User: The target is a DUF7344 domain-containing protein from Halomarina: MGTDEVLATNSREATIDETLRVLADHERRYVCYYLHREGSMDVDTLARWVAATKAGSHPSADDLTATGVALRHVHLPTLADTGIVEYDREEGVARLAEDAPFVRELLAVTGVELE

The starting nanobody, numbered sequentially along its chain: QVQLVESGGGLVQAGGSLRLSCAASGRTSRIKIMGWFRQAPGKEREIVGAIRWSDGSTYYADSVRGRVTISRDYAQNTVYLQMNSLKPEDTAVYYCAALNAEGFFGISRPFFYAYWGQGTQVTVSS

Computed backbone of the complex, before any changes:
């Protein structure tokens, strides 16, 4: 195994570790799942769907607000910084990044049982 | 936002027909799907059907399949629910709702819909 192959292997392992760490949060997994299904979404709709999924029912106004704040200030910036999503803060729109095929594979393993 | 106004409800005999309308106004450009729901006394609100704004694709609940048709009028931002062969168990308040997402994923989940009309009563007598 040459130096280039060792460096490529280490870079791949670091990318896997980072992705798994970021996706250890269930709200970030719900975000990625809905963006995968819909392509792109406005953040207000995404927050409603994430909050509703967490509640298993109608989310309260407080839950919607808290989820929206978490998405805008924590989850979407974290996902964008790691190259998992593209987040346009000015337009309030997000989508899965084209270069995140490892994320799509992980989401496929978790299934689609959200009804 | 978006305001939705239903009309066309009323009293009809079993076997009859009704056409409900839902006019959308306000910032309607973000609406992707229009859904029809109904709620009978003492029951949960349930999906009747839905139509995607962009291509006219429709979904119908099994309980009404073959008896209802949903259509749209782009020029008037209006959707219609044509109900035929009405039964007493169709008695309910009918609501239209708007969804800002393209996929039929989750289409039957009322809490995914951000905008709702006030409802129109449909009563089917024997």

None of these binders has been made or assayed, so all structures and outcomes are predictions.

The first design has N100K and G106L in the binder's CDR3. N100 grazes target D42 and T45, while G106 has no lasting contact. Does predicted binding improve over the starting parent?

Expert: No, predicted binding declines sharply, and the parent stays. No reliable bound arrangement emerges, so neither swap can be singled out.

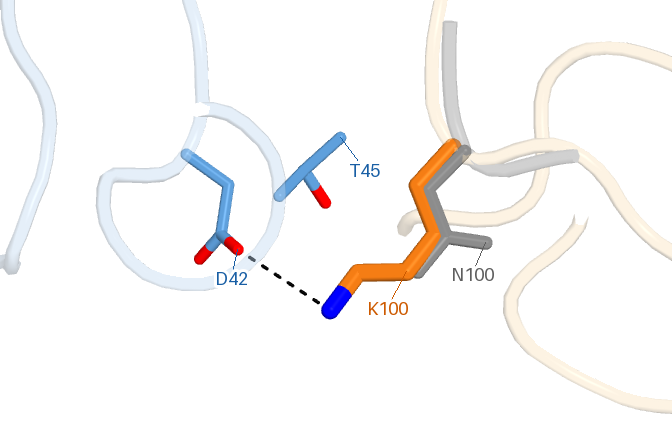
N100K near target D42 and T45, with the old side chain gray, the new one orange and target residues blue. Each close-up shows one of several predicted models, with close polar atoms joined by dashes; only those that persist from model to model count as bonds in the text.

User: In CDR3, R109 has no stable partner, and F111 rests against target loop residues S57 and H58. Do R109P and F111E reduce predicted affinity?

Expert: Yes, they greatly reduce it in the prediction, and the pair is dropped. The binder cannot be placed with confidence. Proline may distort CDR3, but this design doesn't separate the swaps.

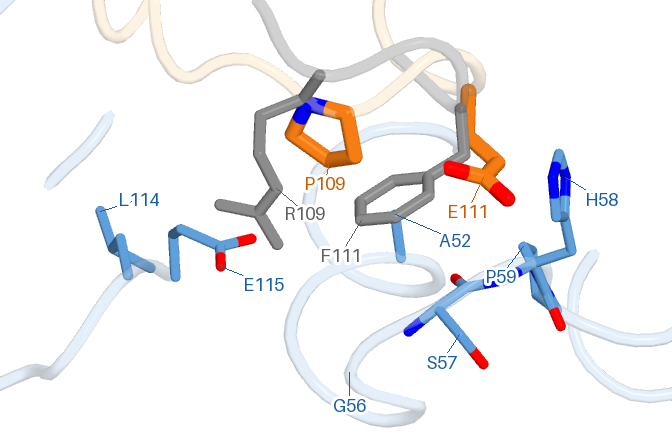
R109P and F111E with target A52, S57, H58 and E115.

User: Binder I107, also in CDR3, makes no consistent contact. Would I107V be worth keeping?

Expert: Yes, predicted binding improves, and this becomes the parent. Valine is one carbon smaller and has no consistent contact either, so the interface doesn't explain the gain.

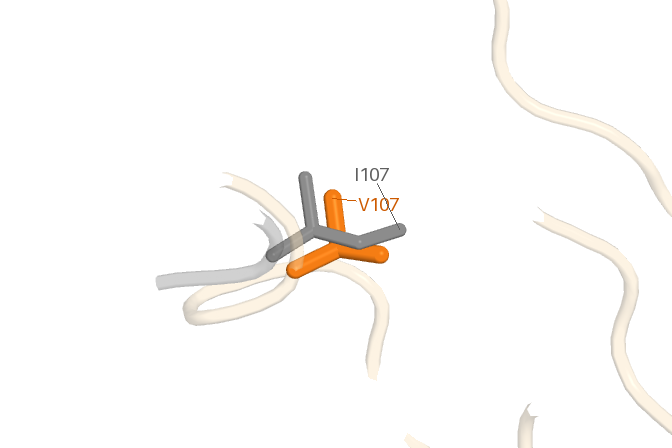
I107V, with no target residue close enough to draw.

User: K32 in CDR1 has no regular partner, while F111 now lies against target G56, S57 and H58. True or false: K32S with F111E weakens predicted binding.

Expert: False, predicted binding strengthens, and both swaps carry forward. S32 also lacks a regular partner, E111 sits against target A52, S57 and H58, and binder N100 gains a backbone hydrogen bond to target T45. Glutamate can evidently fit here, which casts suspicion on R109P in the earlier loss, though K32S may also matter.

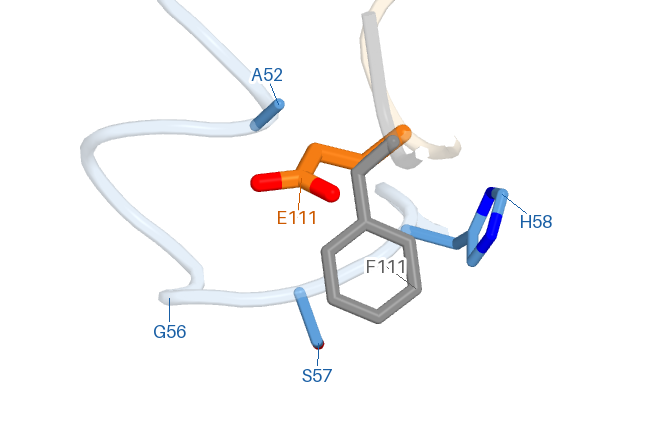
F111E beside target A52, G56, S57 and H58.

User: L99 in CDR3 leans on W49, in a target helix. Does L99W sacrifice binding strength?

Expert: Yes, much of the predicted strength is lost, so leucine stays. W99 still meets W49, leaving no obvious explanation in the contacts. The bulky ring may crowd a spot that binder A101, F105 and F112 also use.

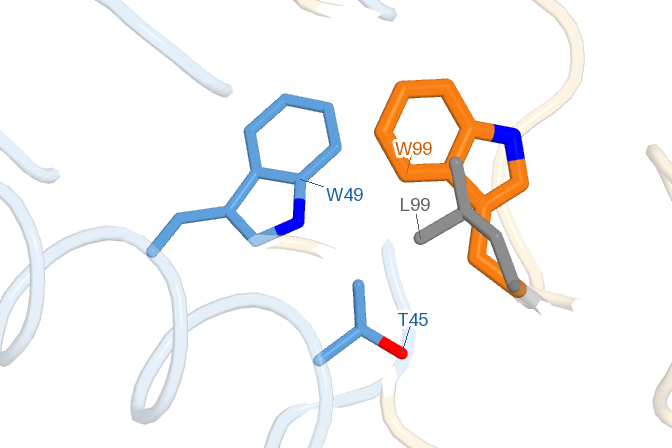
L99W beside target T45 and W49.

User: Binder N100 bonds through its backbone to target T45. F105 nestles among target Y33, Y34, R37 and W49, and F112 touches Y34, W49 and A52, with a backbone hydrogen bond to W49. Could N100Q, F105L and F112L boost binding?

Expert: No, they are expected to reduce it severely, and the parent stands. No dependable complex is predicted. Leucine is hydrophobic but may be a poor substitute for flat rings against this aromatic patch, although N100Q could contribute.

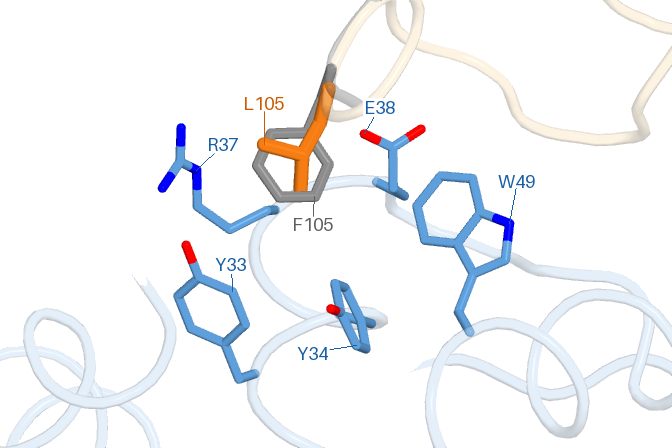
F105L among target Y33, Y34, R37, E38 and W49.

User: Next come N100L, G103S and F105R. Binder N100 and G103 make backbone hydrogen bonds to target T45 and E38 respectively, and F105 covers the aromatic patch. Is binding improved over the parent?

Expert: No, computed binding falls steeply, and none is kept. L100 and S103 only brush their partners, and R105 retains just target R37. Binder L99 also loses W49, and E102 its bond to E38. Putting a positive charge beside R37 in place of a ring plausibly unsettles the loop, but the swaps aren't separated.

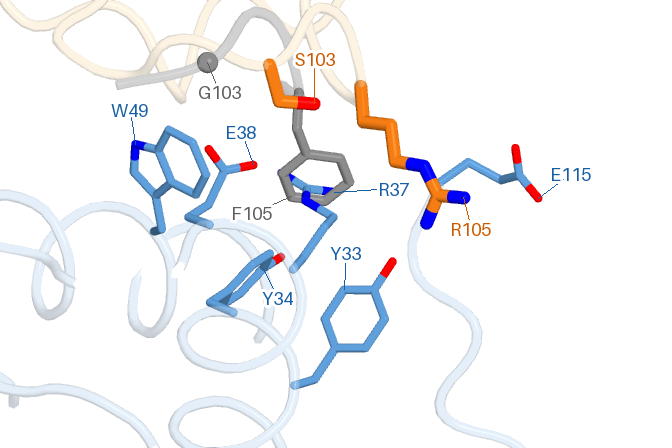
F105R and G103S with target Y33, Y34, R37, E38 and W49.

User: Binder F112 fits against target Y34, W49 and A52. Does F112I alone reduce affinity?

Expert: Yes, predicted affinity drops drastically, so phenylalanine stays. The binder no longer has a convincing placement. This single swap suggests that hydrophobicity isn't enough: short, branched isoleucine probably cannot reproduce the ring's reach and flat face.

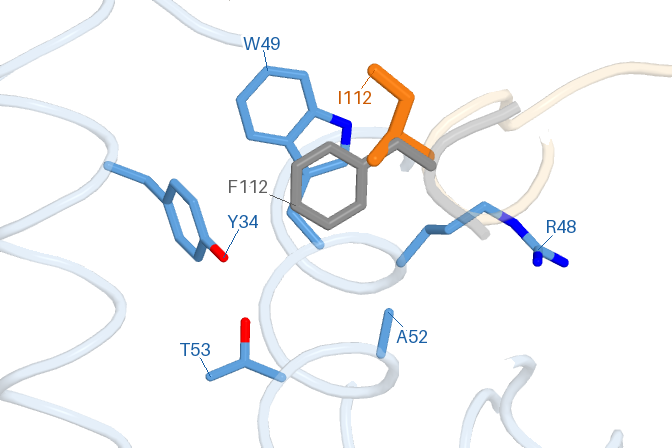
F112I among target Y34, R48, W49, A52 and T53.

User: Binder N100 bonds to target T45, F112 sits against the W49 patch, and Y113 skims R48. Would N100R, F112L and Y113I be worth adopting?

Expert: No, predicted binding declines heavily, and the parent remains. The new contacts are too uncertain to read. Losing the F112 ring is a likely contributor, given the result for isoleucine.

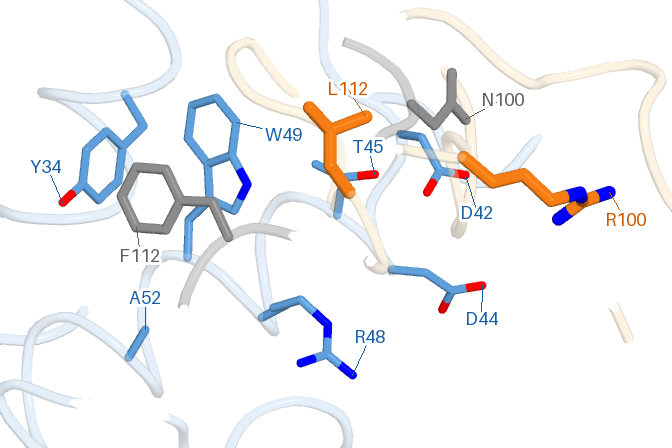
F112L and N100R laid onto the parent's pose, with target Y34, D42, T45, W49 and A52.

User: Binder E102 and G103 make backbone hydrogen bonds to target E38, while S108 has no settled contact. True or false: E102S, G103S and S108T make a weaker binder.

Expert: False, it is predicted to be stronger and becomes the parent. Both serines keep the backbone bonds and add side-chain hydrogen bonds to E38, with S102 also reaching its backbone. Binder N100 gains a hydrogen bond to target D42, while T108 stays unengaged. Small hydroxyl groups suit a carboxylate, and removing E102 may ease charge repulsion, though the credit belongs to the set.

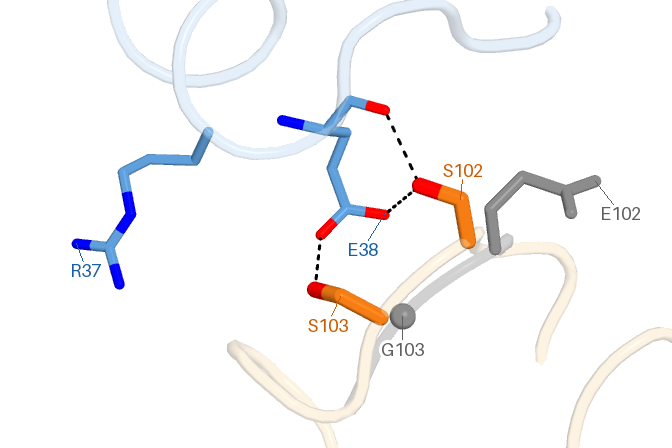
E102S and G103S beside target R37 and E38.

User: Binder S103 now bonds to target E38, and A114 in CDR3 rests on target R48. Do S103G and A114S sacrifice strength?

Expert: Yes, modelled strength falls, and both are discarded. G103 hardly reaches E38, and S114 hardly reaches R48. Binder W116 picks up target H58, but apparently not enough to offset the lost hydrogen bonding and packing.

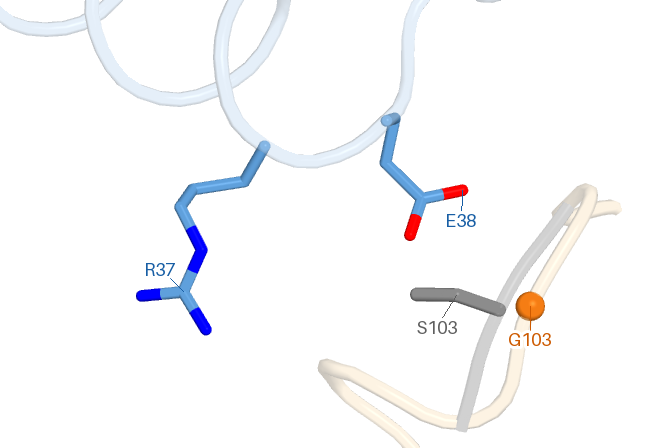
S103G beside target R37 and E38.

User: Binder S102 bonds to target E38, F112 lies against Y34, W49 and A52, and Y113 grazes R48. Could S102E, F112I and Y113F boost binding?

Expert: No, predicted binding is far weaker, so the parent holds. No trustworthy pose emerges. F112I is already damaging alone, and S102E may add repulsion from E38.

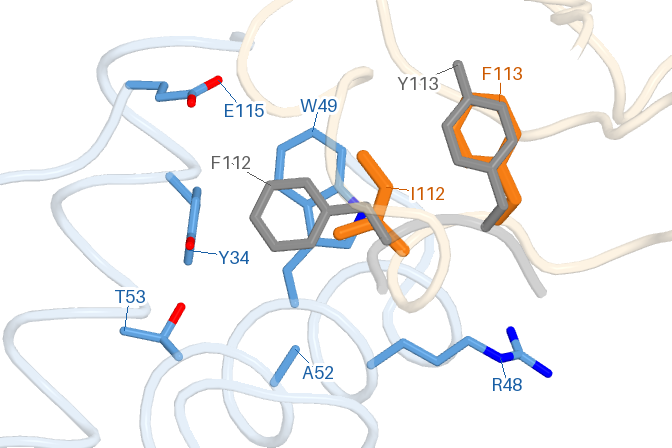
F112I and Y113F with target Y34, R48, W49 and A52.

User: Binder S102 and S103 hold target E38, and A114 touches R48. Do S102E, S103G and A114D improve on the parent?

Expert: No, computed binding declines markedly, and they are set aside. D114 forms a salt bridge with R48, but only backbone bonds to E38 remain, and binder N100 loses target D42. The new charge pair seemingly cannot make up for the thinner hydrogen-bond network, and aspartate may carry its own cost.

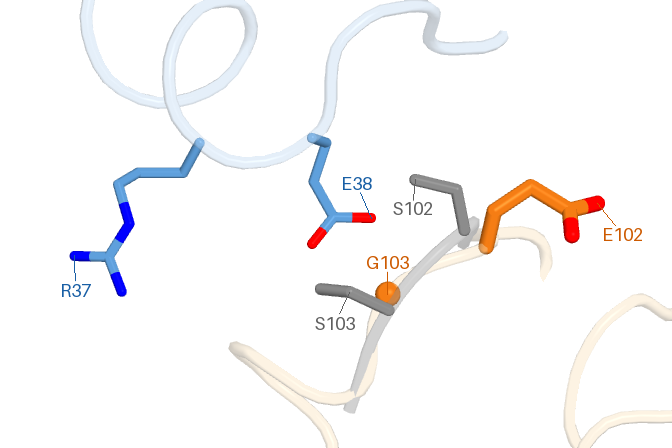
S102E and S103G beside target R37 and E38.

User: R30 in CDR1 forms a salt bridge with target D44, while binder A101 and F112 both press on W49. Do R30K, A101K and F112Y reduce affinity?

Expert: Yes, predicted affinity is much lower, and the parent is unchanged. With no reliable complex, the cause is uncertain. Lysine may be too long for the alanine's place, or tyrosine's hydroxyl may fit poorly in the patch. R30K keeps the charge but alters its geometry.

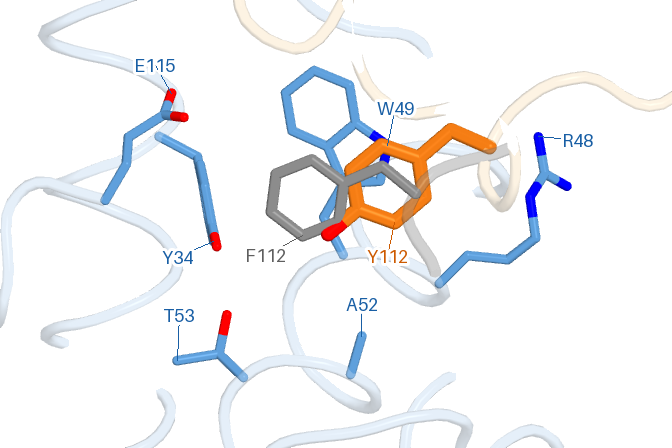
F112Y among target Y34, R48, W49 and A52.

User: Binder E111 contacts target A52, S57 and H58. Would going back with E111F be worthwhile?

Expert: No, predicted binding declines, so glutamate stays. F111 touches target G56, S57 and H58 but gives up A52. This isolates a preference for glutamate, perhaps because a flexible, polar side chain better suits the edge of this loop.

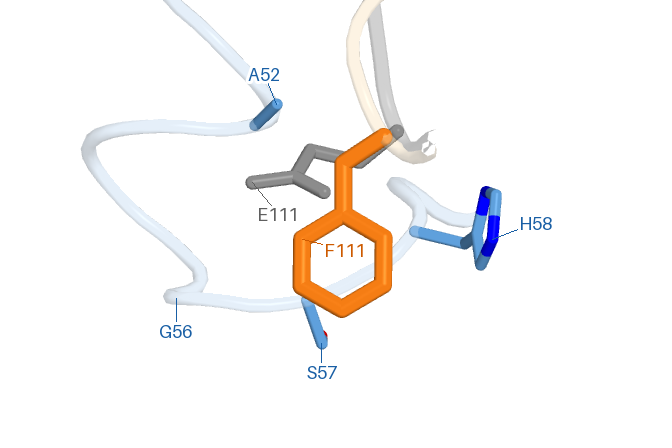
E111F beside target A52, G56, S57 and H58.

User: Binder S103 hydrogen-bonds to target E38, and F112 occupies the W49 patch. True or false: S103N with F112I weakens binding.

Expert: True, it becomes far weaker in the prediction, and neither is kept. The binder has no well-defined placement. F112I could account for that alone, so little can be learned about asparagine.

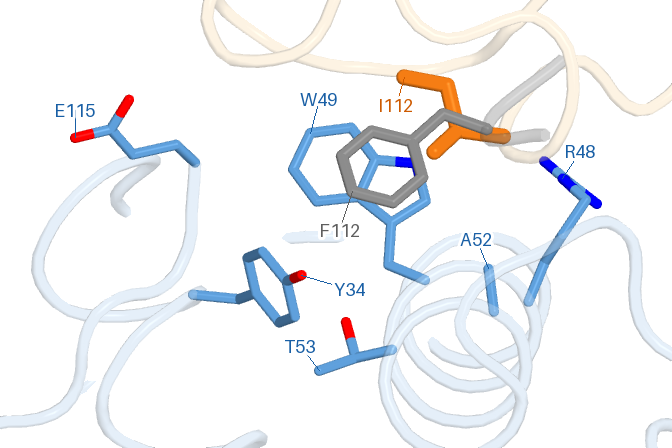
F112I with target Y34, W49, A52 and T53.

User: Binder N100 bonds to target D42 and T45, S102 bonds to E38, and V107 has no persistent contact. Do N100L, S102D and V107I sacrifice strength?

Expert: Yes, predicted strength falls a long way, and the parent stays. L100 only brushes T45, and neither D102 nor I107 holds a contact. Binder L99 and F105 lose W49, and S103 loses its backbone bond to E38. Leucine's side chain cannot hydrogen-bond and aspartate may repel E38, which together could displace the loop.

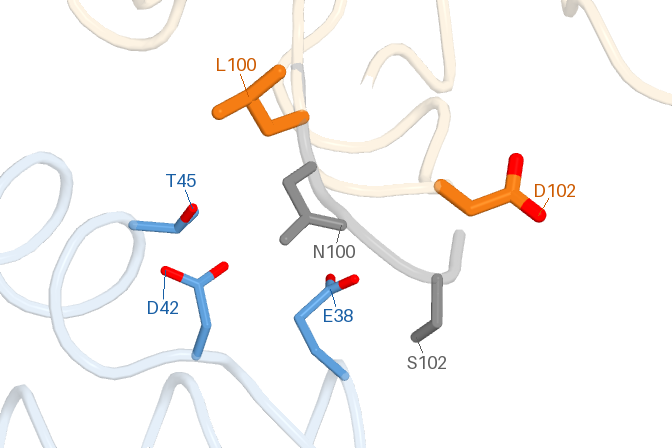
N100L and S102D with target E38, D42 and T45.

User: Which design is best overall?

Expert: The one carrying K32S, E102S, G103S, I107V, S108T and F111E, which has a confidently modelled interface and is predicted to bind far better than the start: QVQLVESGGGLVQAGGSLRLSCAASGRTSRISIMGWFRQAPGKEREIVGAIRWSDGSTYYADSVRGRVTISRDYAQNTVYLQMNSLKPEDTAVYYCAALNASSFFGVTRPEFYAYWGQGTQVTVSS

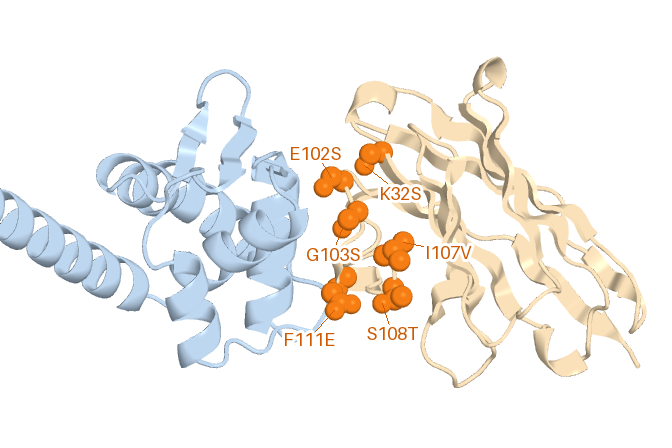
The whole final complex, with the target pale blue, the binder pale orange and side chains that differ from the start as orange spheres.

User: What does this target want from a binder?

Expert: The predictions favor a CDR3 that surrounds target W49 and nearby Y34 with well-fitted hydrophobic groups: L99, a small A101, and the rings of F105 and F112. Single swaps support L99 and F112, while the evidence for A101 and F105 comes from combinations.

Around that core, they favor short hydrogen-bonding side chains facing the target's acids, with S102 and S103 at E38 and N100 at D42. Glutamate is preferred to phenylalanine at binder position 111, and valine to isoleucine at 107 for reasons the contacts don't show. Binder R30, R109 and A114 complete the modelled interface at target D44, E115 and R48 respectively.

The predictions argue against tryptophan at binder position 99 and against replacing F112. Less directly, they disfavor removing the F105 ring, replacing N100, putting proline at 109, or placing an acid at 102 beside target E38.